# Tuning an antibody Fv against a heavy metal transporter

The starting design is an antibody Fv modelled against a heavy metal transporter from Pseudomonadota, possibly a single domain of it.

Target: MFTLKVSGMTCGGCINAVTRAIQAQDSQAQVQVDLATQLVNLETRLSPELAAQLITDAGFPVSQ

Starting design: VH: QVQLVQSGAEVKKPGASVKVSCKAFGYTFTDYVMHWVRQAPGQGLEWVGWILPIDGDTRYAQKFQGRVTMTRDTSISTAYMELSRLRSDDTAVYYCARANDSLGLAFDSWGQGTMVTVSS VL: DIQMTQSPSSVSASVGDRVTIACQASQYVDNFLNWYQQRPGKAPQLLIYKVSSLHSGVPSRFSGSGSGTDFTLTINSLQPEDFATYYCQQGYDIPFTFGGGTKLEIK

The predicted pose of the binder on its target:
């Protein structure tokens, strides 16, 4: 389980886009998006680096 | 236990500004997005915008862009909405509402509302 | 902007009746569709979230259904306290928008 700090997430559509970006590569992933803190908590087989790239490619910049 | 308590009613002249406060109780203020919603007399609900209490980031409905400013003071768990250049069609009850991410971003707690009347 | 269209705008019904309120989004909103009840002179209260989930303390005579763009609130066996105005709301995209409301009145 790891956490990414993301930016630009404003709504339910953003939650869906982040979740789908991860679950397309790991259908078993648990994705928790917190809009108030802009954090994404992940339980996934994906590395943090790949997860960050997938979320960035979905349009949501990842810091650290 | 969750409670949002708003400041009292305001009467303003056209062209003035109003600042409404919303104090949060019973939860961690920075863990939830705060929204502002208004309702003109006898009318429906209209979203004004939201603020992230943790860092002060905001998003406003386009019709309020340039006239609304949302701020907060995390030391007293209080959100503020200021609306400037008031006109008669800004007469409404203004609500703060907490969004809950676990409940599909639903507004699960509302302030009691603040009536703002704009009249000559 | 996603427009939310409620119908009917008002309905008259008797205690014990079943009432259905429709809500249509102009664009896809997935399951980010919520319902609120507003009694006269009071703030709105959350009734149903994520299309069909009842908020804590909401009686089981309320139910929600639908998907994508078409949603329905159903009230079975109306009680006197159910005479209020009902709003749907989408949280899918900003600006978050509400339906125009449905006023439920006693017949």
């Amino acid at each position: 389980m790891f956490t990414l700090k993301v930016s630009g997430m404003t709504c339910g559509g953003c939650i869906n886009a982040v979740t789908r970006a991860i679950q397309a590569q790991d259908s078993q992933a648990q994705v928790q998006v917190d809009l108030a803190t802009q954090l994404v908590n992940l339980e996934t087989r994906l590395s943090p680096e790949l997860a960050a790239q997938l979320i960035t490619d979905a349009g949501f910049p990842v810091s650290q | 236990q969750v409670q949002l308590v708003q400041s009292g009613a305001e009467v303003k002249k056209p062209g003035a500004s109003v600042k409404v406060s919303c104090k949060a109780f019973g939860y961690t203020f920075t863990d939830y997005v705060m929204h502002w919603v208004r309702q003109a007399p006898g009318q429906g609900l209209e979203w004004v915008g939201w603020i992230l209490p943790i860092d002060g980031d905001t998003r406003y409905a386009q019709k309020f862009q340039g006239r609304v400013t949302m701020t907060r003071d995390t030391s007293i768990s209080t959100a503020y909405m200021e609306l400037s250049r008031l006109r008669s069609d800004d007469t409404a009850v203004y609500y703060c509402a907490r969004a809950n991410d676990s409940l599909g971003l639903a507004f699960d707690s509302w302030g009691q509302g603040t009536m703002v009347t704009v009249s000559s | 902007d996603i427009q939310m269209t409620q119908s009917p705008s008002s309905v008259s019904a008797s205690v014990g009746d079943r009432v259905t309120i429709a809500c249509q989004a102009s664009q896809y909103v997935d399951n980010f569709l919520n319902w609120y009840q507003q009694r006269p002179g009071k703030a709105p209260q959350l009734l149903i979230y994520k299309v069909s989930s009842l908020h804590s303390g909401v009686p089981s005579r309320f139910s929600g259904s639908g998907s994508g763009t078409d949603f329905t609130l159903t009230i079975n066996s109306l009680q006197p306290e159910d005479f209020a105005t009902y709003y749907c709301q989408q949280g899918y995209d900003i600006p978050f928008t509400f339906g125009g409301g449905t006023k439920l009145e006693i017949k």

Residues are numbered sequentially along each chain. All structures and binding outcomes here are computed rather than measured.

The light chain sits at target Cys11 and the helical residues Gly12, Gly13, Ile15 and Asn16. The heavy chain covers target Thr10 and the loop from Leu35 to Thr37, with its CDR-H3 bridging the two regions. Each candidate is made from, and compared with, the best design so far, called the parent.

## Candidate 1

With heavy-chain L52I in CDR-H2 and D101P in CDR-H3, predicted affinity falls sharply. In the parent, Leu52 rests against target Gln38, while Asp101 touches target Leu35 and hydrogen-bonds to its backbone. The candidate cannot be placed reliably, so its contacts are unknown.

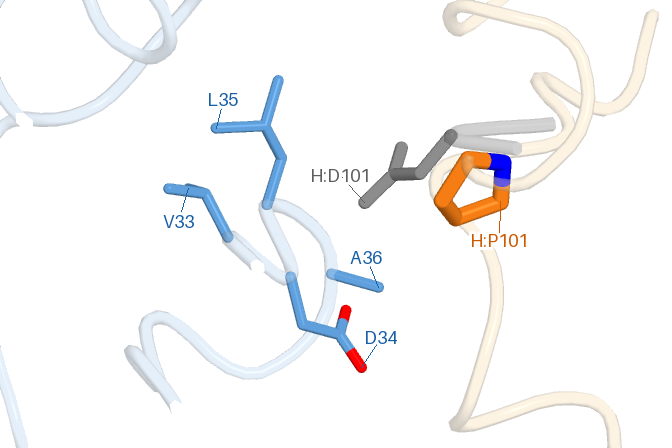
Heavy-chain D101P overlaid on the parent's pose, with the old side chain gray, the new one orange and target Val33 to Ala36 blue. Dashes in these pictures mark polar contacts in a single prediction; the description keeps to bonds found in a majority of the models.

## Candidate 2

Heavy-chain D101P alone is predicted to be highly deleterious. Again no dependable pose emerges, so this change suffices for the damage. Proline cannot supply aspartate's hydrogen bond, and its rigid ring may also distort CDR-H3.

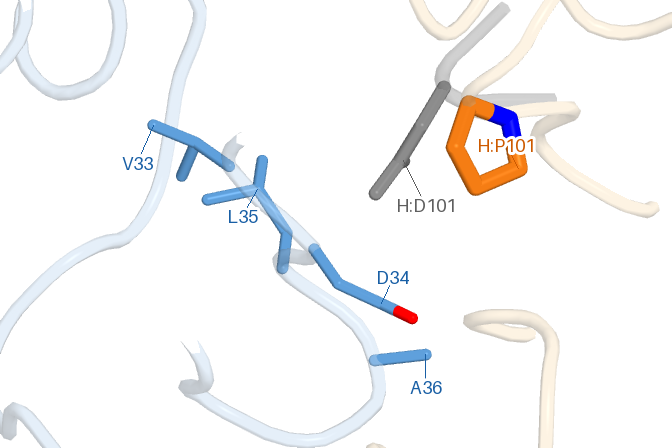
Heavy-chain D101P overlaid on the parent's pose, beside target Val33 to Ala36.

## Candidate 3

Light-chain F32I, in CDR-L1, gives a poorer predicted binder. Phenylalanine lies across target Gly12, Ile15 and Asn16, whereas the smaller isoleucine reaches only Gly12. Light-chain Tyr92 also loses touch with that glycine. A new salt bridge between light-chain Asp30 and target Arg20 apparently cannot make up for the uncovered helix.

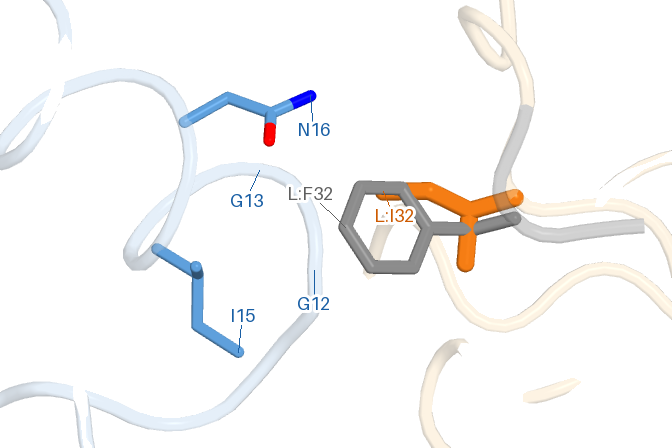
Light-chain F32I beside target Gly12, Gly13, Ile15 and Asn16.

## Candidate 4

Heavy-chain Y32H with light-chain F32W is predicted to improve binding, and this candidate becomes the parent. The heavy-chain position, in CDR-H1, only grazes target Ala36 before and after. Light-chain Trp32 covers the same target residues as phenylalanine and adds hydrogen bonds to Asn16 and the Gly12 backbone, although light-chain Tyr92 slips off Gly12. The indole, offering both a broad face and an NH donor, is the likelier contributor, but this pair cannot establish that.

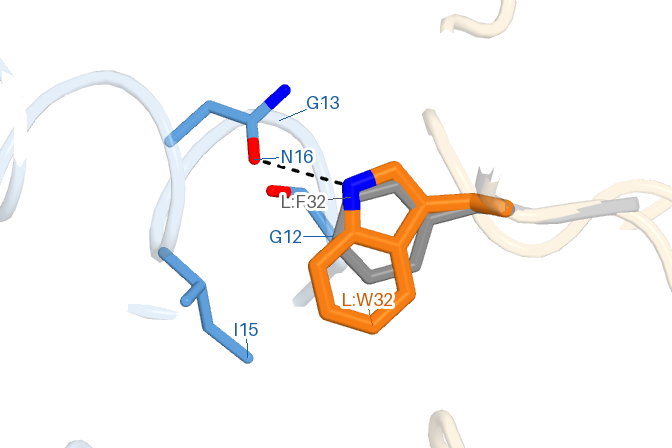
Light-chain F32W beside target Gly12, Gly13, Ile15 and Asn16.

## Candidate 5

Heavy-chain F107L is predicted to be neutral, and the parent stays. Neither side chain at this CDR-H3 position contacts the target consistently, which probably explains why one hydrophobic residue can stand in for the other.

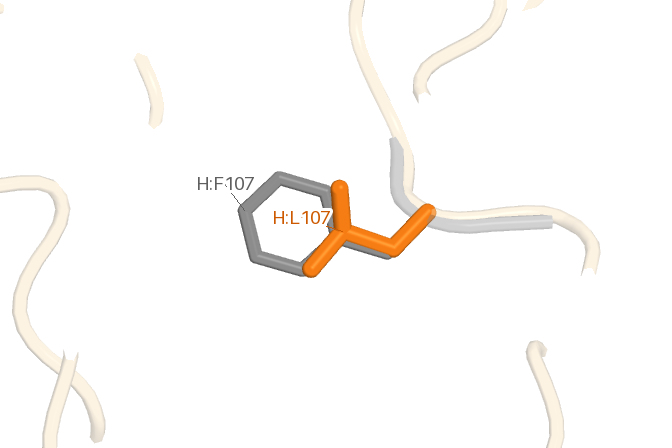
Heavy-chain F107L, with no target residue near enough to draw.

## Candidate 6

Light-chain Y92E, in CDR-L3, leaves predicted affinity about level and is not kept. The ring's contact with target Gly13 disappears, but the backbone hydrogen bond to that glycine survives. The main chain seems to matter more here than the side chain.

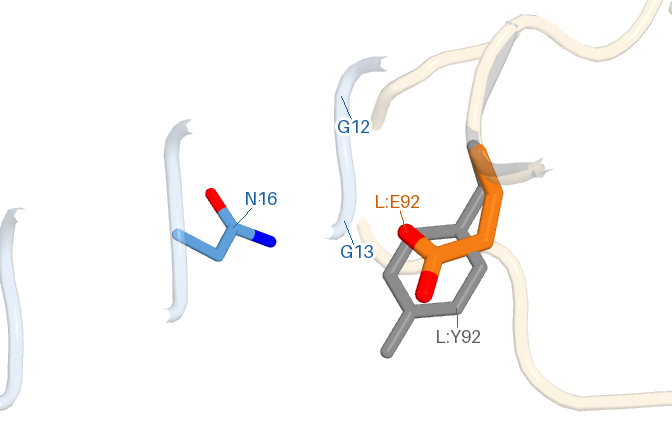
Light-chain Y92E beside target Gly12, Gly13 and Asn16.

## Candidate 7

The candidate with light-chain D30H and W32F is expected to be a much weaker binder. The parent's CDR-L1 hydrogen bonds to target Gly12 and Asn16 vanish, and the Fv sits differently. His30 now bonds to the backbone of target Ala58, while Phe32 meets target Ala21, Leu54, Asp57 and Ala58. Replacing these residues together may remove what holds the loop in register on the helix.

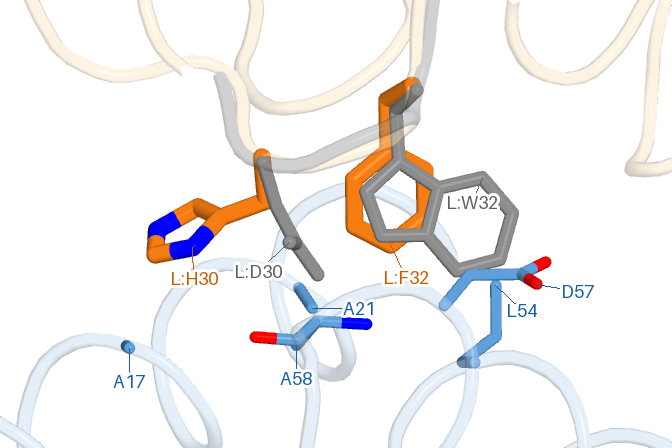
Light-chain W32F and D30H, with the parent overlaid on the new pose, near target Ala17, Ala21, Leu54, Asp57 and Ala58.

## Candidate 8

Heavy-chain L105N with light-chain Y92D is predicted to impair binding. Leu105, in CDR-H3, spans a hydrophobic patch of target Cys11, Ile15 and Leu35, of which the polar asparagine retains only Leu35. Asp92 keeps the backbone bond to target Gly13 and trades ring packing for further hydrogen bonding there. Since glutamate is tolerated at that position, the lost leucine is the likelier cause.

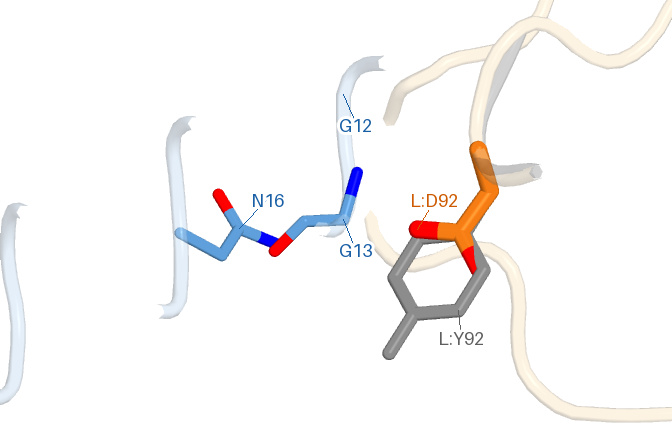
Light-chain Y92D beside target Gly12, Gly13 and Asn16.

## Candidate 9

Predicted affinity falls with heavy-chain D101I and light-chain D93S. Isoleucine removes a negative charge from beside target Asp34, but gives up the hydrogen bond to target Leu35 and merely skims target Ile15 and Val33. Light-chain position 93 brushes target Cys11 either way. The bond may be worth more than relief from repulsion.

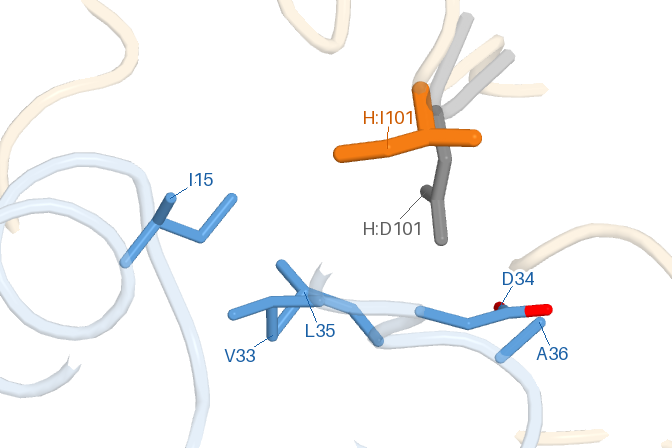
Heavy-chain D101I beside target Ile15 and Val33 to Ala36.

## Candidate 10

Light-chain D93V and F96T, both in CDR-L3, make a far poorer predicted binder. Position 93 remains marginal, but threonine loses the contact that Phe96 makes with target Cys11. Heavy-chain Asp101 also loses its bond to target Leu35, and heavy-chain Leu105 leaves target Ile15. The ring may therefore help to seat the neighbouring CDR-H3.

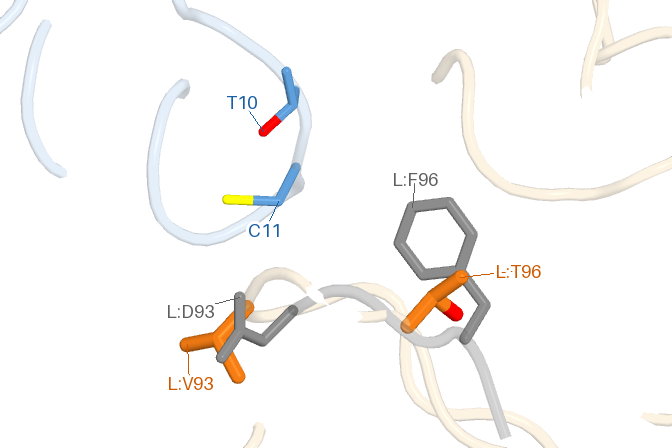
Light-chain F96T and D93V beside target Thr10 and Cys11.

## Candidate 11

Light-chain G91A is predicted to be beneficial and is carried forward. Both residues make the same backbone hydrogen bond with target Gly12, so the contacts do not explain the gain. Alanine is less flexible than glycine and might steady CDR-L3.

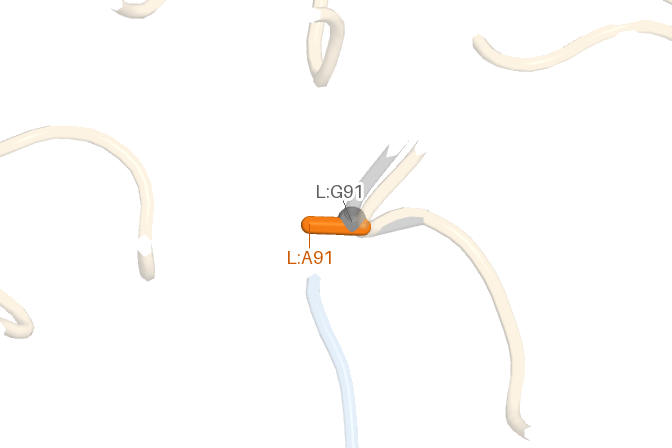
Light-chain G91A, with no target residue near enough to draw.

## Candidate 12

Together, light-chain D30Y and A91V are predicted to be neutral, so the parent stands. Tyr30 gives up aspartate's hydrogen bond to target Asn16 for glancing contact with Asn16 and Arg20. Val91 preserves the backbone bond to target Gly12, and heavy-chain Asp101 gains a bond to the backbone of target Ala36. Losses and gains may cancel.

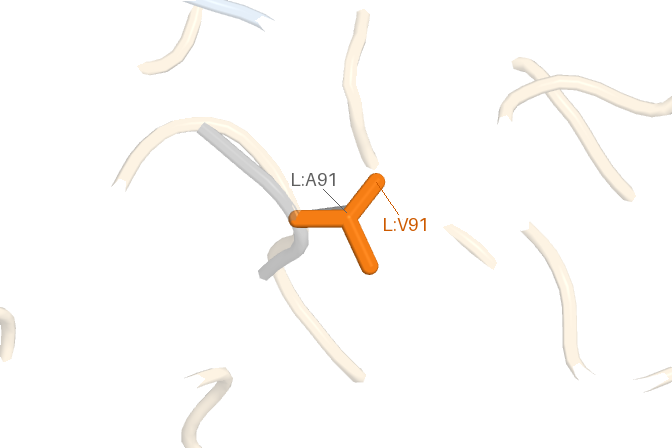
Light-chain A91V, with no target residue near enough to draw.

## Candidate 13

Heavy-chain D101K with light-chain D30Q is predicted to impair binding severely. The parent's aspartates hydrogen-bond to target Leu35 and Asn16, respectively, whereas the candidate has no trustworthy placement. Lysine might seem a natural partner for target Asp34, but it is longer than aspartate and its charged tip cannot accept a hydrogen bond. Either change could contribute.

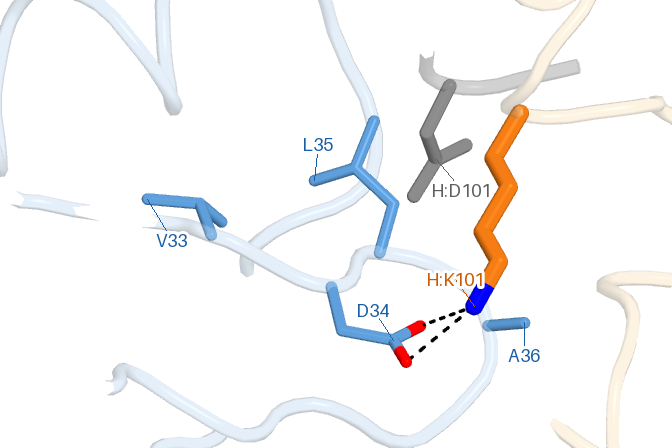
Heavy-chain D101K beside target Val33 to Ala36.

## Candidate 14

With heavy-chain W50Q, in CDR-H2, predicted affinity rises, making this the new parent. Tryptophan presses against target Thr10, which glutamine hardly reaches, while heavy-chain Leu52 gains contact with target Ala36. Removing bulk may let CDR-H2 settle more comfortably against the target.

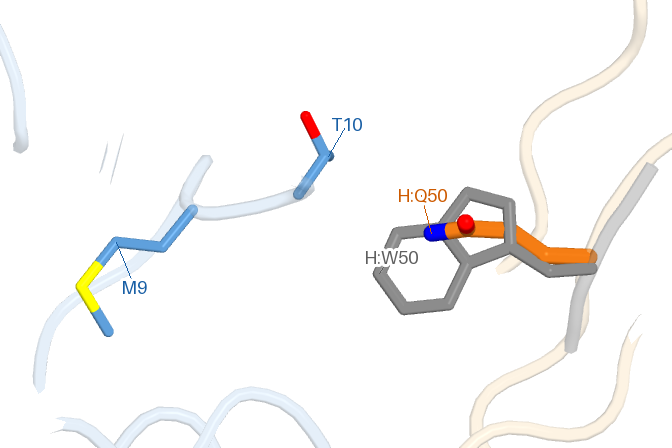
Heavy-chain W50Q beside target Met9 and Thr10.

## Candidate 15

Light-chain F96Y leaves predicted affinity essentially unchanged and is not adopted. The ring still meets target Cys11, and the added hydroxyl bonds to the backbone of target Thr10. That bond may only repay the cost of stripping water from the hydroxyl.

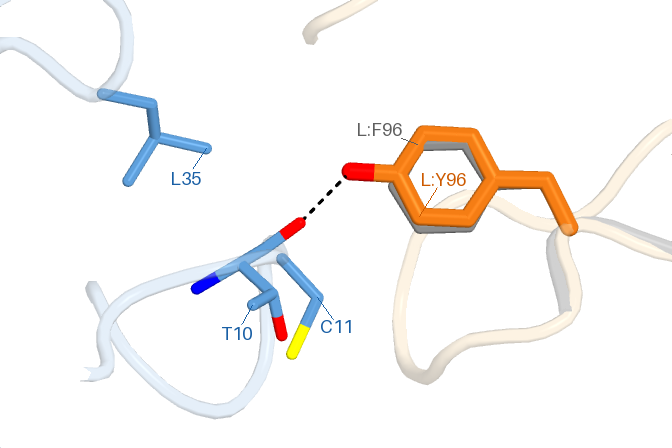
Light-chain F96Y beside target Thr10, Cys11 and Leu35.

## Candidate 16

With light-chain W32F alone, the candidate is expected to be a weaker binder. Phenylalanine touches only target Gly12, losing the indole's hydrogen bonds and its packing against target Ile15 and Asn16, although light-chain Tyr92 regains Gly12. This reversal isolates the tryptophan and supports its role in candidate 4.

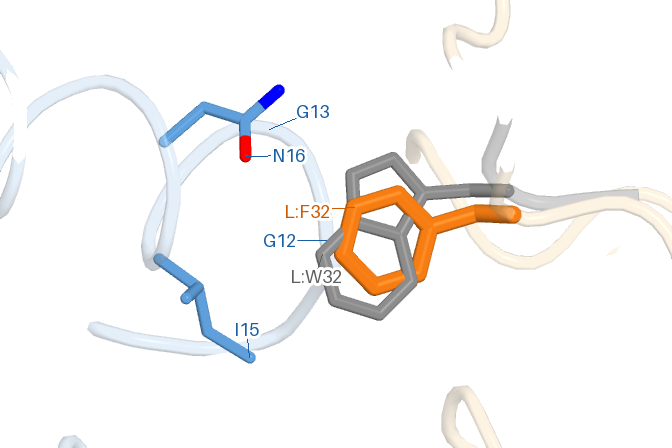
Light-chain W32F beside target Gly12, Gly13, Ile15 and Asn16.

## Candidate 17

Heavy-chain D101P with light-chain F96V is predicted to be strongly deleterious. Neither new residue keeps a lasting contact, so the hydrogen bond to target Leu35 and the ring against target Cys11 are both gone. Proline is damaging alone in candidate 2, which leaves valine's share uncertain.

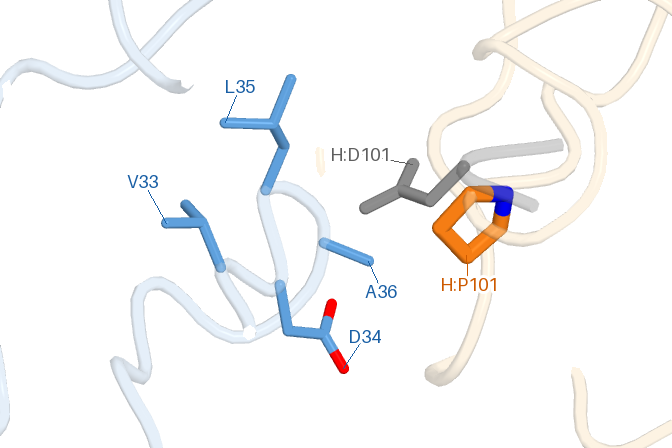
Heavy-chain D101P beside target Val33 to Ala36.

## The resulting design

Candidate 14 is the best overall and a far better predicted binder than the start, with a confidently modelled interface. It carries heavy-chain Y32H and W50Q and light-chain F32W and G91A.

Final design: VH: QVQLVQSGAEVKKPGASVKVSCKAFGYTFTDHVMHWVRQAPGQGLEWVGQILPIDGDTRYAQKFQGRVTMTRDTSISTAYMELSRLRSDDTAVYYCARANDSLGLAFDSWGQGTMVTVSS VL: DIQMTQSPSSVSASVGDRVTIACQASQYVDNWLNWYQQRPGKAPQLLIYKVSSLHSGVPSRFSGSGSGTDFTLTINSLQPEDFATYYCQQAYDIPFTFGGGTKLEIK

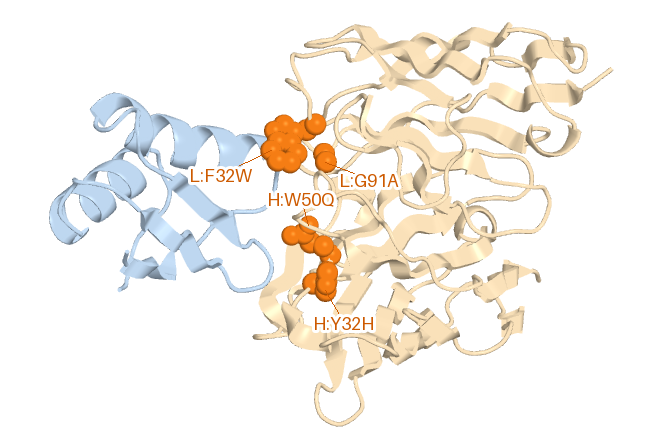
The final complex, with the target pale blue, the binder pale orange and side chains that differ from the start as orange spheres.

## What this target wants

At the target helix, the predictions favor light-chain Trp32, a broad aromatic that also hydrogen-bonds, over phenylalanine or isoleucine. Light-chain positions 91 and 92 hold target Gly12 and Gly13 through their backbones. Alanine is preferred to glycine at 91, while 92 tolerates glutamate.

Around target Cys11, they favor hydrophobic heavy-chain Leu105 and either phenylalanine or tyrosine at light-chain 96, though the evidence against polar or smaller replacements comes from paired changes. Near target Thr10, glutamine is preferred to bulky tryptophan at heavy-chain 50.

At the target's Leu35 loop, heavy-chain Val33, Leu52 and Ile54 supply packing, and the predictions favor keeping heavy-chain Asp101 and its hydrogen bond despite nearby target Asp34. They argue against proline there and, less directly, against isoleucine and lysine. They also warn against giving up the hydrogen bonds of light-chain Asp30 and Trp32 together.